Researcher: The target is cofilin, from Dikarya: MLICVLSLLSVASGVPVNPDCITTSQEGFKNKNKGSGPRLKYIIFTVNNTKTEIVVEKTSTDSTYENFLNDLPENEPRWALYDFEYDLGDAGKRSKIVFIAWSPDSATGRQKMLFSSSKAALRDSLKGIINADIQATDLDEVSEAALLQKLPRT

The starting minibinder is: SLYLRSLLLFRSLSPAEAIRLFEERVEGYRRRGEMEAGMYLYLAFYVAQDGNPEAQRVADRYDAPWYRYSQRAQRAQ

Predicted structure:
Amino acid sequence: MLICVLSLLSVASGVPVNPDCITTSQEGFKNKNKGSGPRLKYIIFTVNNTKTEIVVEKTSTDSTYENFLNDLPENEPRWALYDFEYDLGDAGKRSKIVFIAWSPDSATGRQKMLFSSSKAALRDSLKGIINADIQATDLDEVSEAALLQKLPRT
Amino acid sequence: SLYLRSLLLFRSLSPAEAIRLFEERVEGYRRRGEMEAGMYLYLAFYVAQDGNPEAQRVADRYDAPWYRYSQRAQRAQ
Repeated sequence: MLICVLSLLSVASGVPVNPDCITTSQEGFKNKNKGSGPRLKYIIFTVNNTKTEIVVEKTSTDSTYENFLNDLPENEPRWALYDFEYDLGDAGKRSKIVFIAWSPDSATGRQKMLFSSSKAALRDSLKGIINADIQATDLDEVSEAALLQKLPRT
Repeated sequence: SLYLRSLLLFRSLSPAEAIRLFEERVEGYRRRGEMEAGMYLYLAFYVAQDGNPEAQRVADRYDAPWYRYSQRAQRAQ
């Protein structure tokens, strides 16, 4: 009994992840042969209205990076997965799925606490998909240039 | 998760009962140095009592310590 209790102490404590977050991400980015859905460029996640689950808020096939940035609320946190494609010239083209934790300074402290405490649960559930992890508090930190600076050049 | 269980519990209580339980438990967590558990309890209480002015004033008394803790914990992740 005591050993089992100690094993349970490692349980994630924040807002739980709705399984649709995992399924949508797996089908949208890695499973090309689904036959029914378009391949996604990005997914935006939020906490549901009852604050009981992390859910998918939006999916998109739009490859215009500025449209993705326009989907990040100025005053509310979000998480996102973005399939970021970039060209290293002679070294070739790269595609990295970037996990973005959007935590703008104008969000309330409560929202920031709720999202920051729940980030690990979401990131761990998506670990097989994520290639890079970015934290941003303003659009400059998540600009195309900022991502290029943070992503592998090899 | 402690957050979710706490949220559902606080939602099942009257505001007065929720306030008494929150203050008793948050002090227990603080006294034992269990800051992460205290943070989840605080968040759950604050969310559960949204729209109740008395409960919100109670929660507001704890905002700054828990916000500072959450910033340190975020860096450790």

Modeller: All structures and outcomes here are computed predictions, untested by experiment.

Researcher: With the starting binder as the parent sequence, how does Leu7Ser look for binding?

Modeller: Poor; predicted binding deteriorates. Leu7, in the binder's first helix, only grazes target Thr50, Lys51 and Thr52, yet with serine the binder cannot be placed reliably. Such light contacts hardly explain that, though leucine may support the helix itself. Leu7 stays.

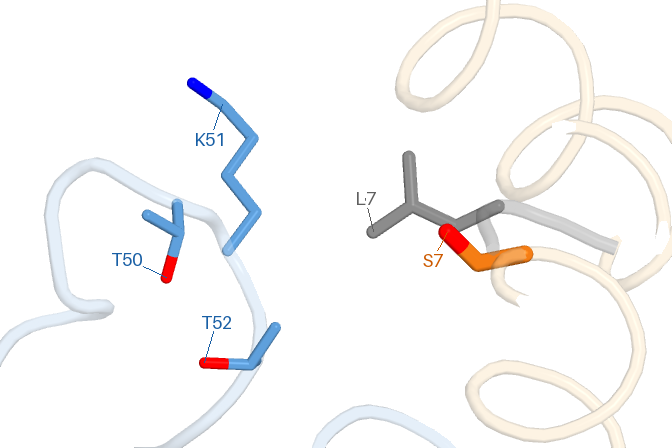
Leu7Ser beside target Thr50, Lys51 and Thr52, with the old side chain gray, the new one orange and target residues blue. These views use one predicted model apiece and draw its polar contacts as dashes; the text goes by what most predictions agree on, which may be fewer bonds.

Researcher: Does Tyr40Gln favour or disfavour binding?

Modeller: It strongly favours predicted binding. In the binder's third helix, Tyr40 lies against target Ser13, Gly14 and Ser117 and hydrogen-bonds to the Ser117 backbone. Glutamine keeps the Ser13 contact and bonds to the Gly14 backbone instead. Binder Glu36 gains a hydrogen bond to Ser13, while binder Tyr3 loses its backbone bond there. A slimmer polar side chain seems to suit this target loop. This candidate becomes the parent sequence.

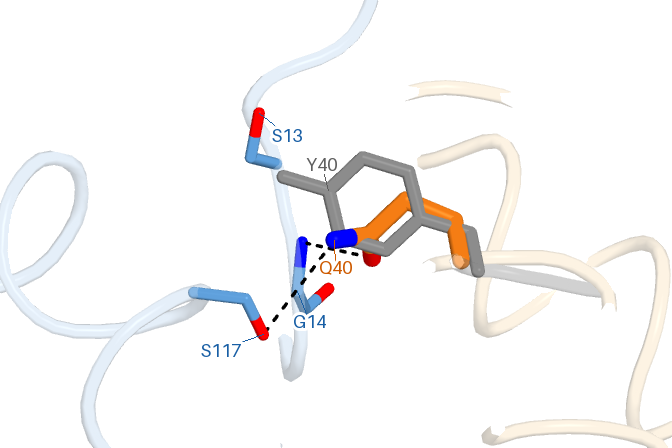
Tyr40Gln with target Ser13, Gly14 and Ser117.

Researcher: Imagine a candidate differing from the parent sequence only by Leu7Tyr. How would its affinity compare?

Modeller: Lower, by prediction. Tyrosine rests against target Thr52, which leucine only brushes, but binder Arg11 loses its hydrogen bond to the backbone of target Thr50. The larger ring may disturb the fit along that loop. Leu7 is kept.

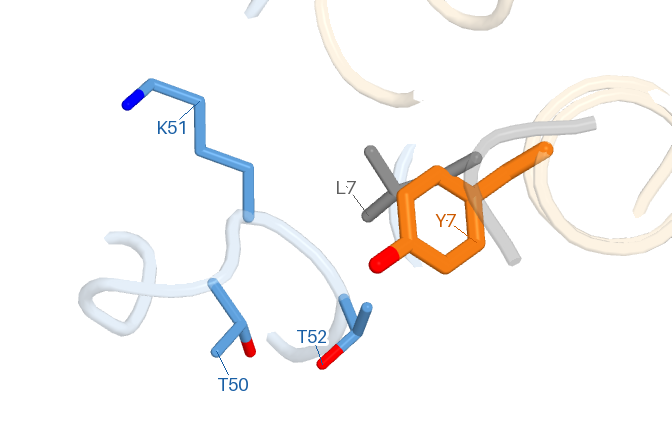
Leu7Tyr with target Thr50, Lys51 and Thr52.

Researcher: Does Val47Ala improve binding?

Modeller: No, it is predicted to be roughly neutral. Both side chains sit against target Lys51 from the third helix, and binder Leu7 now settles onto target Thr52. Valine's extra bulk appears dispensable, but the parent sequence stands.

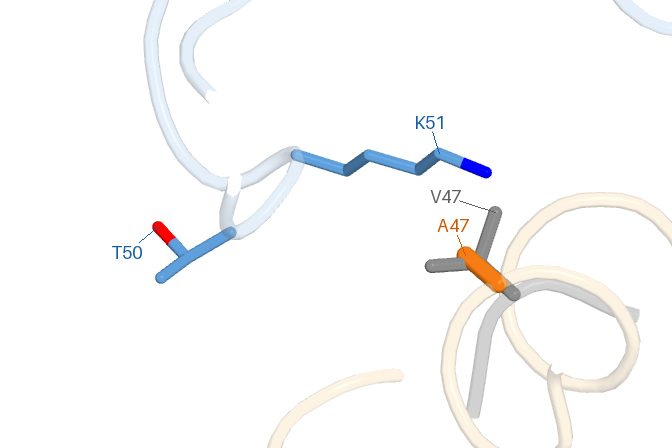
Val47Ala with target Thr50 and Lys51.

Researcher: Is the Arg5Lys candidate expected to keep, gain or lose binding?

Modeller: It is expected to keep it. Neither residue at this first-helix position makes lasting contact with the target, and the positive charge is preserved. The change is not carried forward.

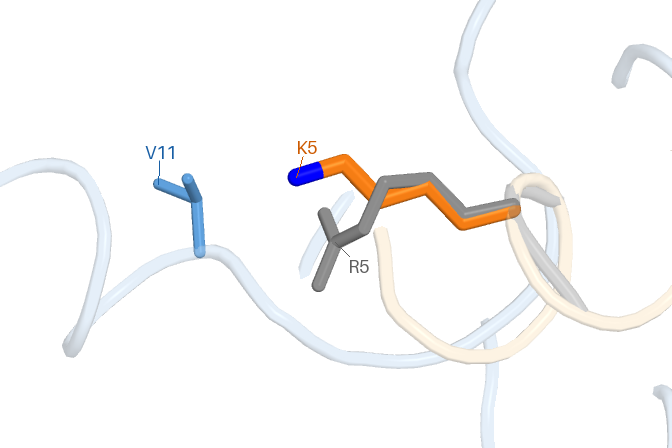
Arg5Lys with target Val11.

Researcher: How does Gln40Leu look for binding?

Modeller: Poor; modelled binding weakens. Leucine touches target Ala12 and Ser13, but its side chain cannot make glutamine's hydrogen bond to the target Gly14 backbone. Binder Glu36 also loses its bond to Ser13. Gains at binder Tyr3, Met39 and Ser70 apparently do not compensate, suggesting that the amide matters here. Gln40 stays.

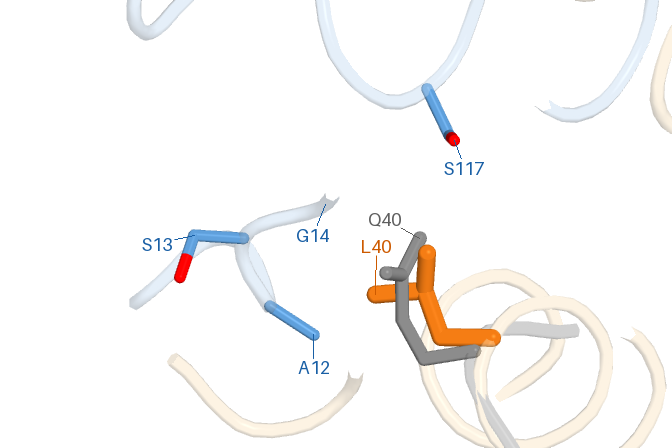
Gln40Leu with target Ala12, Ser13, Gly14 and Ser117.

Researcher: Comment on whether Tyr67Thr favours or disfavours binding.

Modeller: It does neither in the prediction. Tyr67, in the binder's fourth helix, covers target Gly109 and Met113 and hydrogen-bonds to target Lys112; threonine just skims Met113. Meanwhile, binder Met39 and Trp66 come against Met113, and binder Ser70 bonds to target Ser116, which may offset the loss. The parent sequence keeps Tyr67.

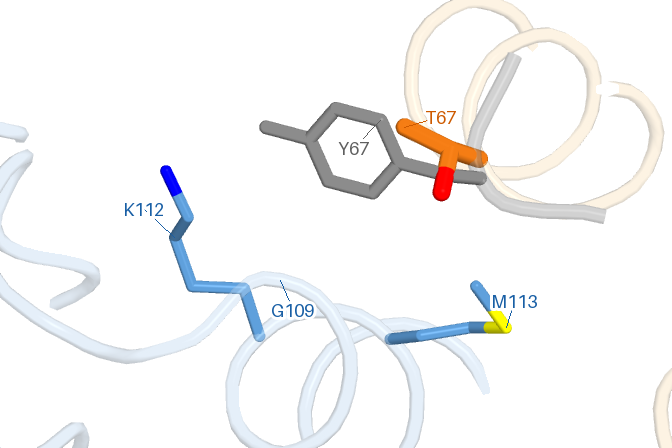
Tyr67Thr with target Gly109, Lys112 and Met113.

Researcher: Suppose the only change is Tyr46Ala. How would affinity compare?

Modeller: Predicted affinity is much higher. Alanine, in the third helix, still meets target Arg110, as tyrosine does. Binder Met39 gains contact with target Met113, and binder Ser70 a hydrogen bond to target Ser116. Removing the ring plausibly lets the binder sit better against this target helix. This is the new parent sequence.

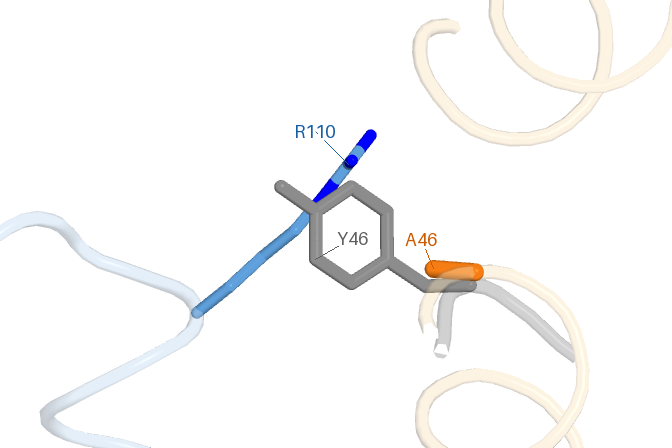
Tyr46Ala with target Arg110.

Researcher: Does Asp50Glu improve binding?

Modeller: No, computed binding is about the same. Asp50, in a binder loop, has no stable partner on the target. The longer glutamate just reaches target Lys51 without forming a salt bridge. Asp50 remains.

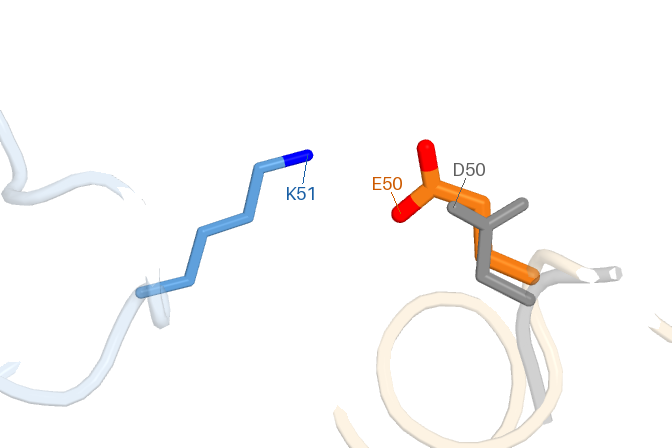
Asp50Glu with target Lys51.

Researcher: Should Glu36Leu keep, gain or lose binding?

Modeller: It is predicted to lose a great deal. In this parent sequence, third-helix Glu36 only brushes target Ser117, and leucine only brushes target Ser13. Elsewhere, binder Met39 leaves target Met113, and binder Tyr67 loses its hydrogen bond to target Lys112. The direct contacts explain little, though a hydrophobic residue may be ill suited beside these serines. Glu36 stays.

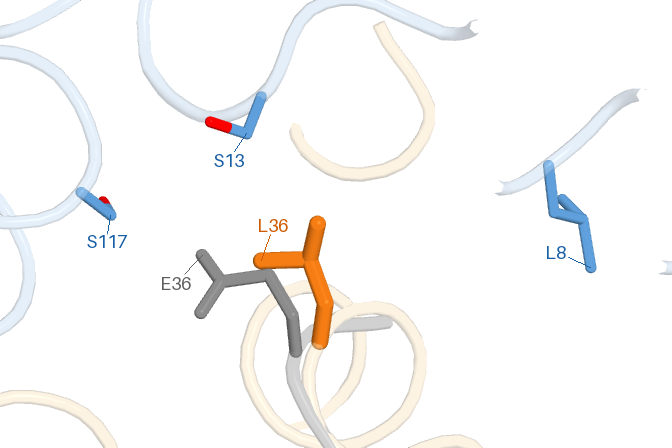
Glu36Leu with target Leu8, Ser13 and Ser117.

Researcher: How do Met39Ala, Gln56Trp and Tyr67Asp look together?

Modeller: Very poor; predicted binding falls sharply, and the binder shifts position. Ala39 gives up methionine's contact with target Met113. Trp56 merely grazes target Arg110, where glutamine makes a hydrogen bond. Asp67 loses tyrosine's hold on target Gly109, Lys112 and Met113. The salt bridge from binder Asp63 to Arg110 also goes. No single change can be blamed, and none is kept.

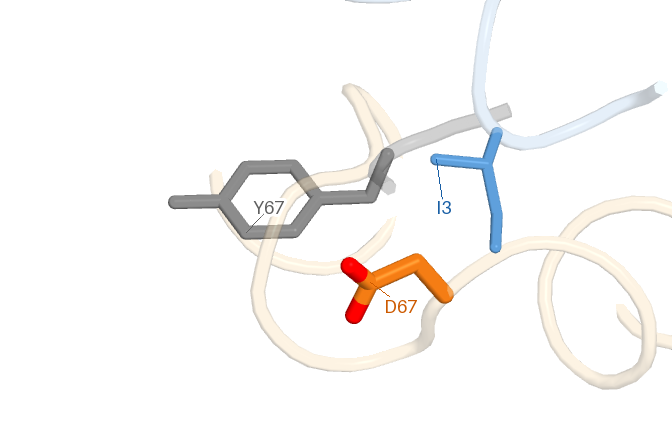
Tyr67Asp with target Ile3, the old binder overlaid on the new pose.

Researcher: Does Met39Trp favour or disfavour binding?

Modeller: It strongly disfavours modelled binding. Tryptophan keeps methionine's contact with target Met113 and adds target Ser117, while binder Ser1 picks up target Val11 and Ser13. However, binder Gln40, Tyr67 and Ser70 lose their hydrogen bonds to target Gly14, Lys112 and Ser116, respectively. The bulky ring on the third helix probably pushes these partners out of alignment. Met39 is retained.

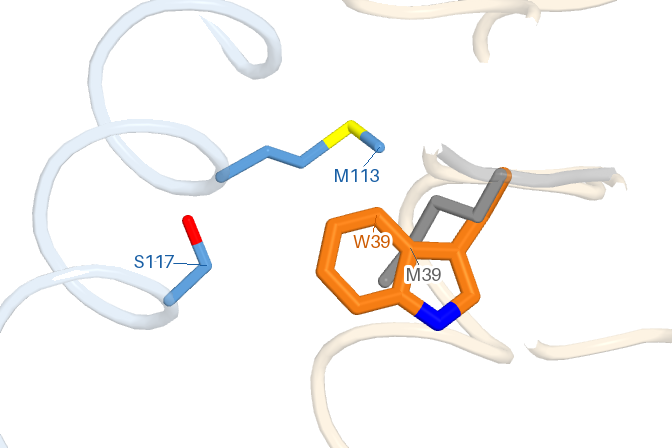
Met39Trp with target Met113 and Ser117, the old binder overlaid on the new pose.

Researcher: Imagine the parent sequence with Leu4Ile, Leu43Phe and Ala46Ile. How would its affinity compare?

Modeller: Predicted affinity is far lower. In the parent sequence, Leu4 rests on target Pro16 and Thr52, Leu43 on target Met113 and Leu114, and Ala46 on target Arg110. The candidate has no dependable bound arrangement, so its contacts are unknown. Added branching or bulk may spoil the fit, but the effects cannot be separated. All are dropped.

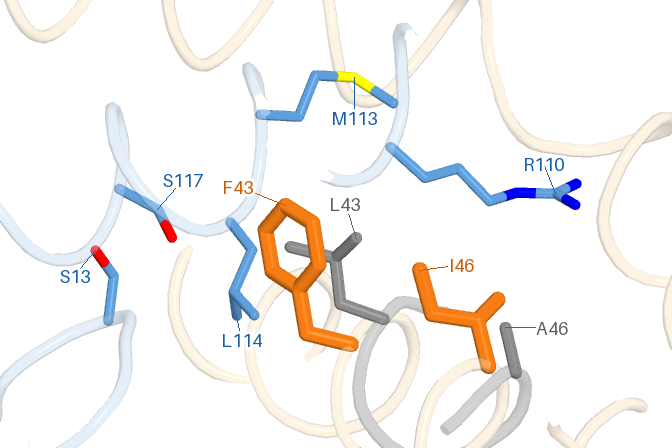
Leu43Phe and Ala46Ile with target Ser13, Arg110, Met113, Leu114 and Ser117.

Researcher: Does Ala46Asp improve binding?

Modeller: No, it makes predicted binding much worse. Aspartate stays against target Arg110 and even forms a salt bridge with it. But binder Met39 moves from target Met113 to Ser117, binder Ser70 loses its bond to target Ser116, and binder Gln74 meets target Gln135. The bridge may not repay that rearrangement or the cost of stripping water from a charge. Ala46 stays.

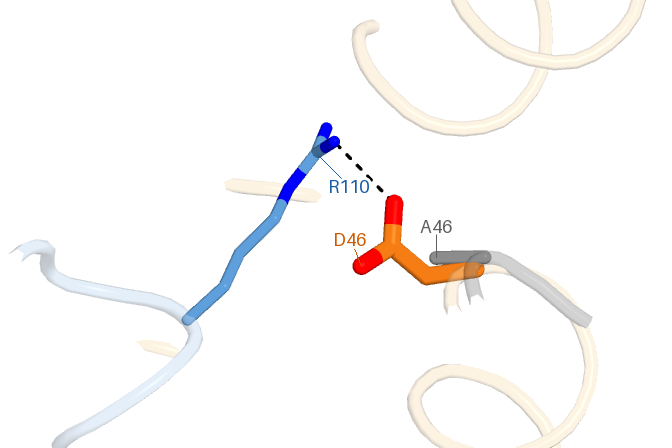
Ala46Asp with target Arg110.

Researcher: Is Arg11Ile likely to keep, gain or lose binding?

Modeller: It is predicted to keep it. Arg11, in the first helix, hydrogen-bonds to the backbone of target Thr50, whereas isoleucine makes no persistent contact. That bond therefore seems to contribute little, so its loss alone is unlikely to explain Leu7Tyr. The parent sequence is unchanged.

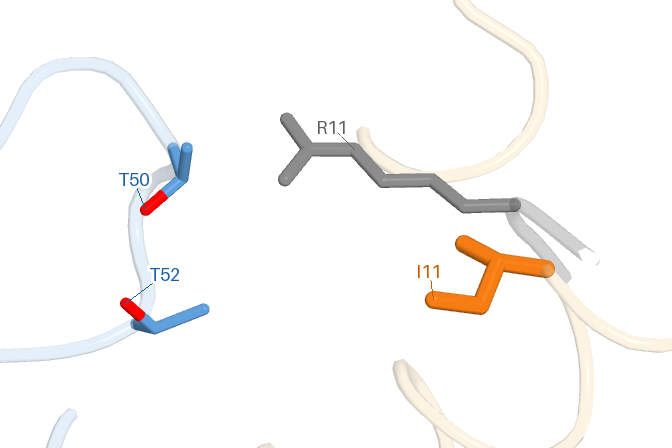
Arg11Ile with target Thr50 and Thr52.

Researcher: How do Val47Ala, Trp66Phe and Ser70Asn look together?

Modeller: Promising: predicted binding improves. Each keeps its predecessor's contacts: Ala47 meets target Lys51, Phe66 skims target Met113, and Asn70 lies against Met113 and hydrogen-bonds to target Ser116. Binder Leu7 gains contact with target Thr52, and binder Leu43 with target Arg110, suggesting a snugger fit. Val47Ala alone is neutral in an earlier parent sequence, so the credit belongs to the set, which is carried forward.

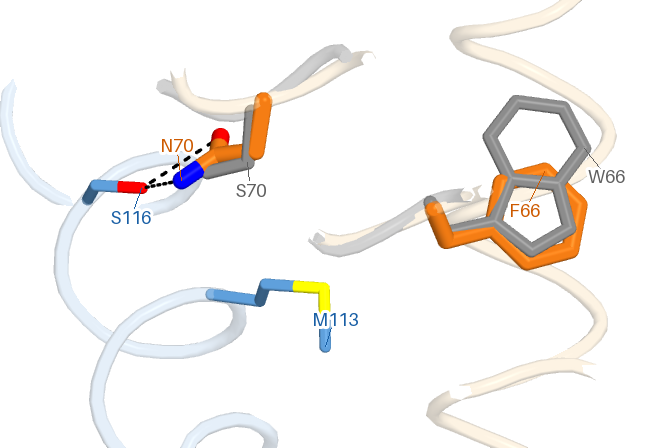
Ser70Asn and Trp66Phe with target Met113 and Ser116.

Researcher: Which candidate ranks highest overall?

Modeller: That one, combining Tyr40Gln, Tyr46Ala, Val47Ala, Trp66Phe and Ser70Asn. It is predicted to bind far better than the start, with a confidently modelled interface. Its sequence is: SLYLRSLLLFRSLSPAEAIRLFEERVEGYRRRGEMEAGMQLYLAFAAAQDGNPEAQRVADRYDAPFYRYNQRAQRAQ

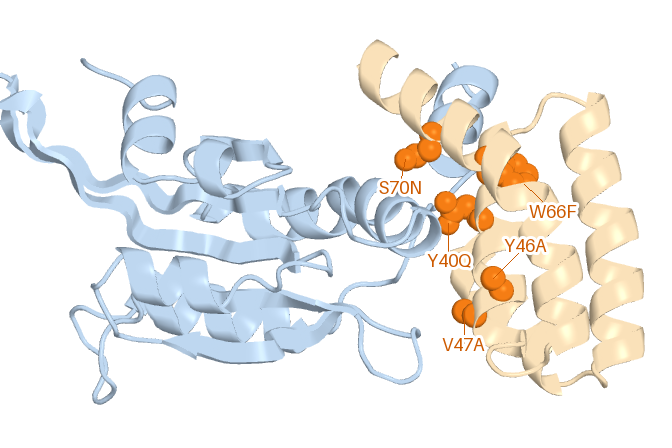
The whole final complex, with the target pale blue, the binder pale orange and side chains that differ from the start as orange spheres.

Researcher: What does this target want from a binder?

Modeller: The predictions favour hydrophobic cover for target Met113, supplied by binder Met39, Tyr42, Leu43 and Tyr67, with binder Asn70 alongside bonding to target Ser116. Beside target Arg110 they favour a small, uncharged alanine at binder position 46, while binder Tyr42 and Gln56 provide hydrogen bonds and Asp60 and Asp63 provide salt bridges.

At the target's Ser13 and Gly14 loop, they favour polar side chains: glutamine at binder position 40 and glutamate at 36. Binder Tyr3, Leu4 and Leu7 cover the adjoining patch, including target Val15, Pro16 and Thr52. Binder positions 5, 11, 47 and 50 tolerate the changes tried, and 67 tolerates threonine.

The predictions argue against tryptophan at 39, tyrosine or aspartate at 46, leucine at 36, leucine or tyrosine at 40, and serine or tyrosine at 7. They favour preserving the fit of the whole interface over adding a local contact that disturbs it.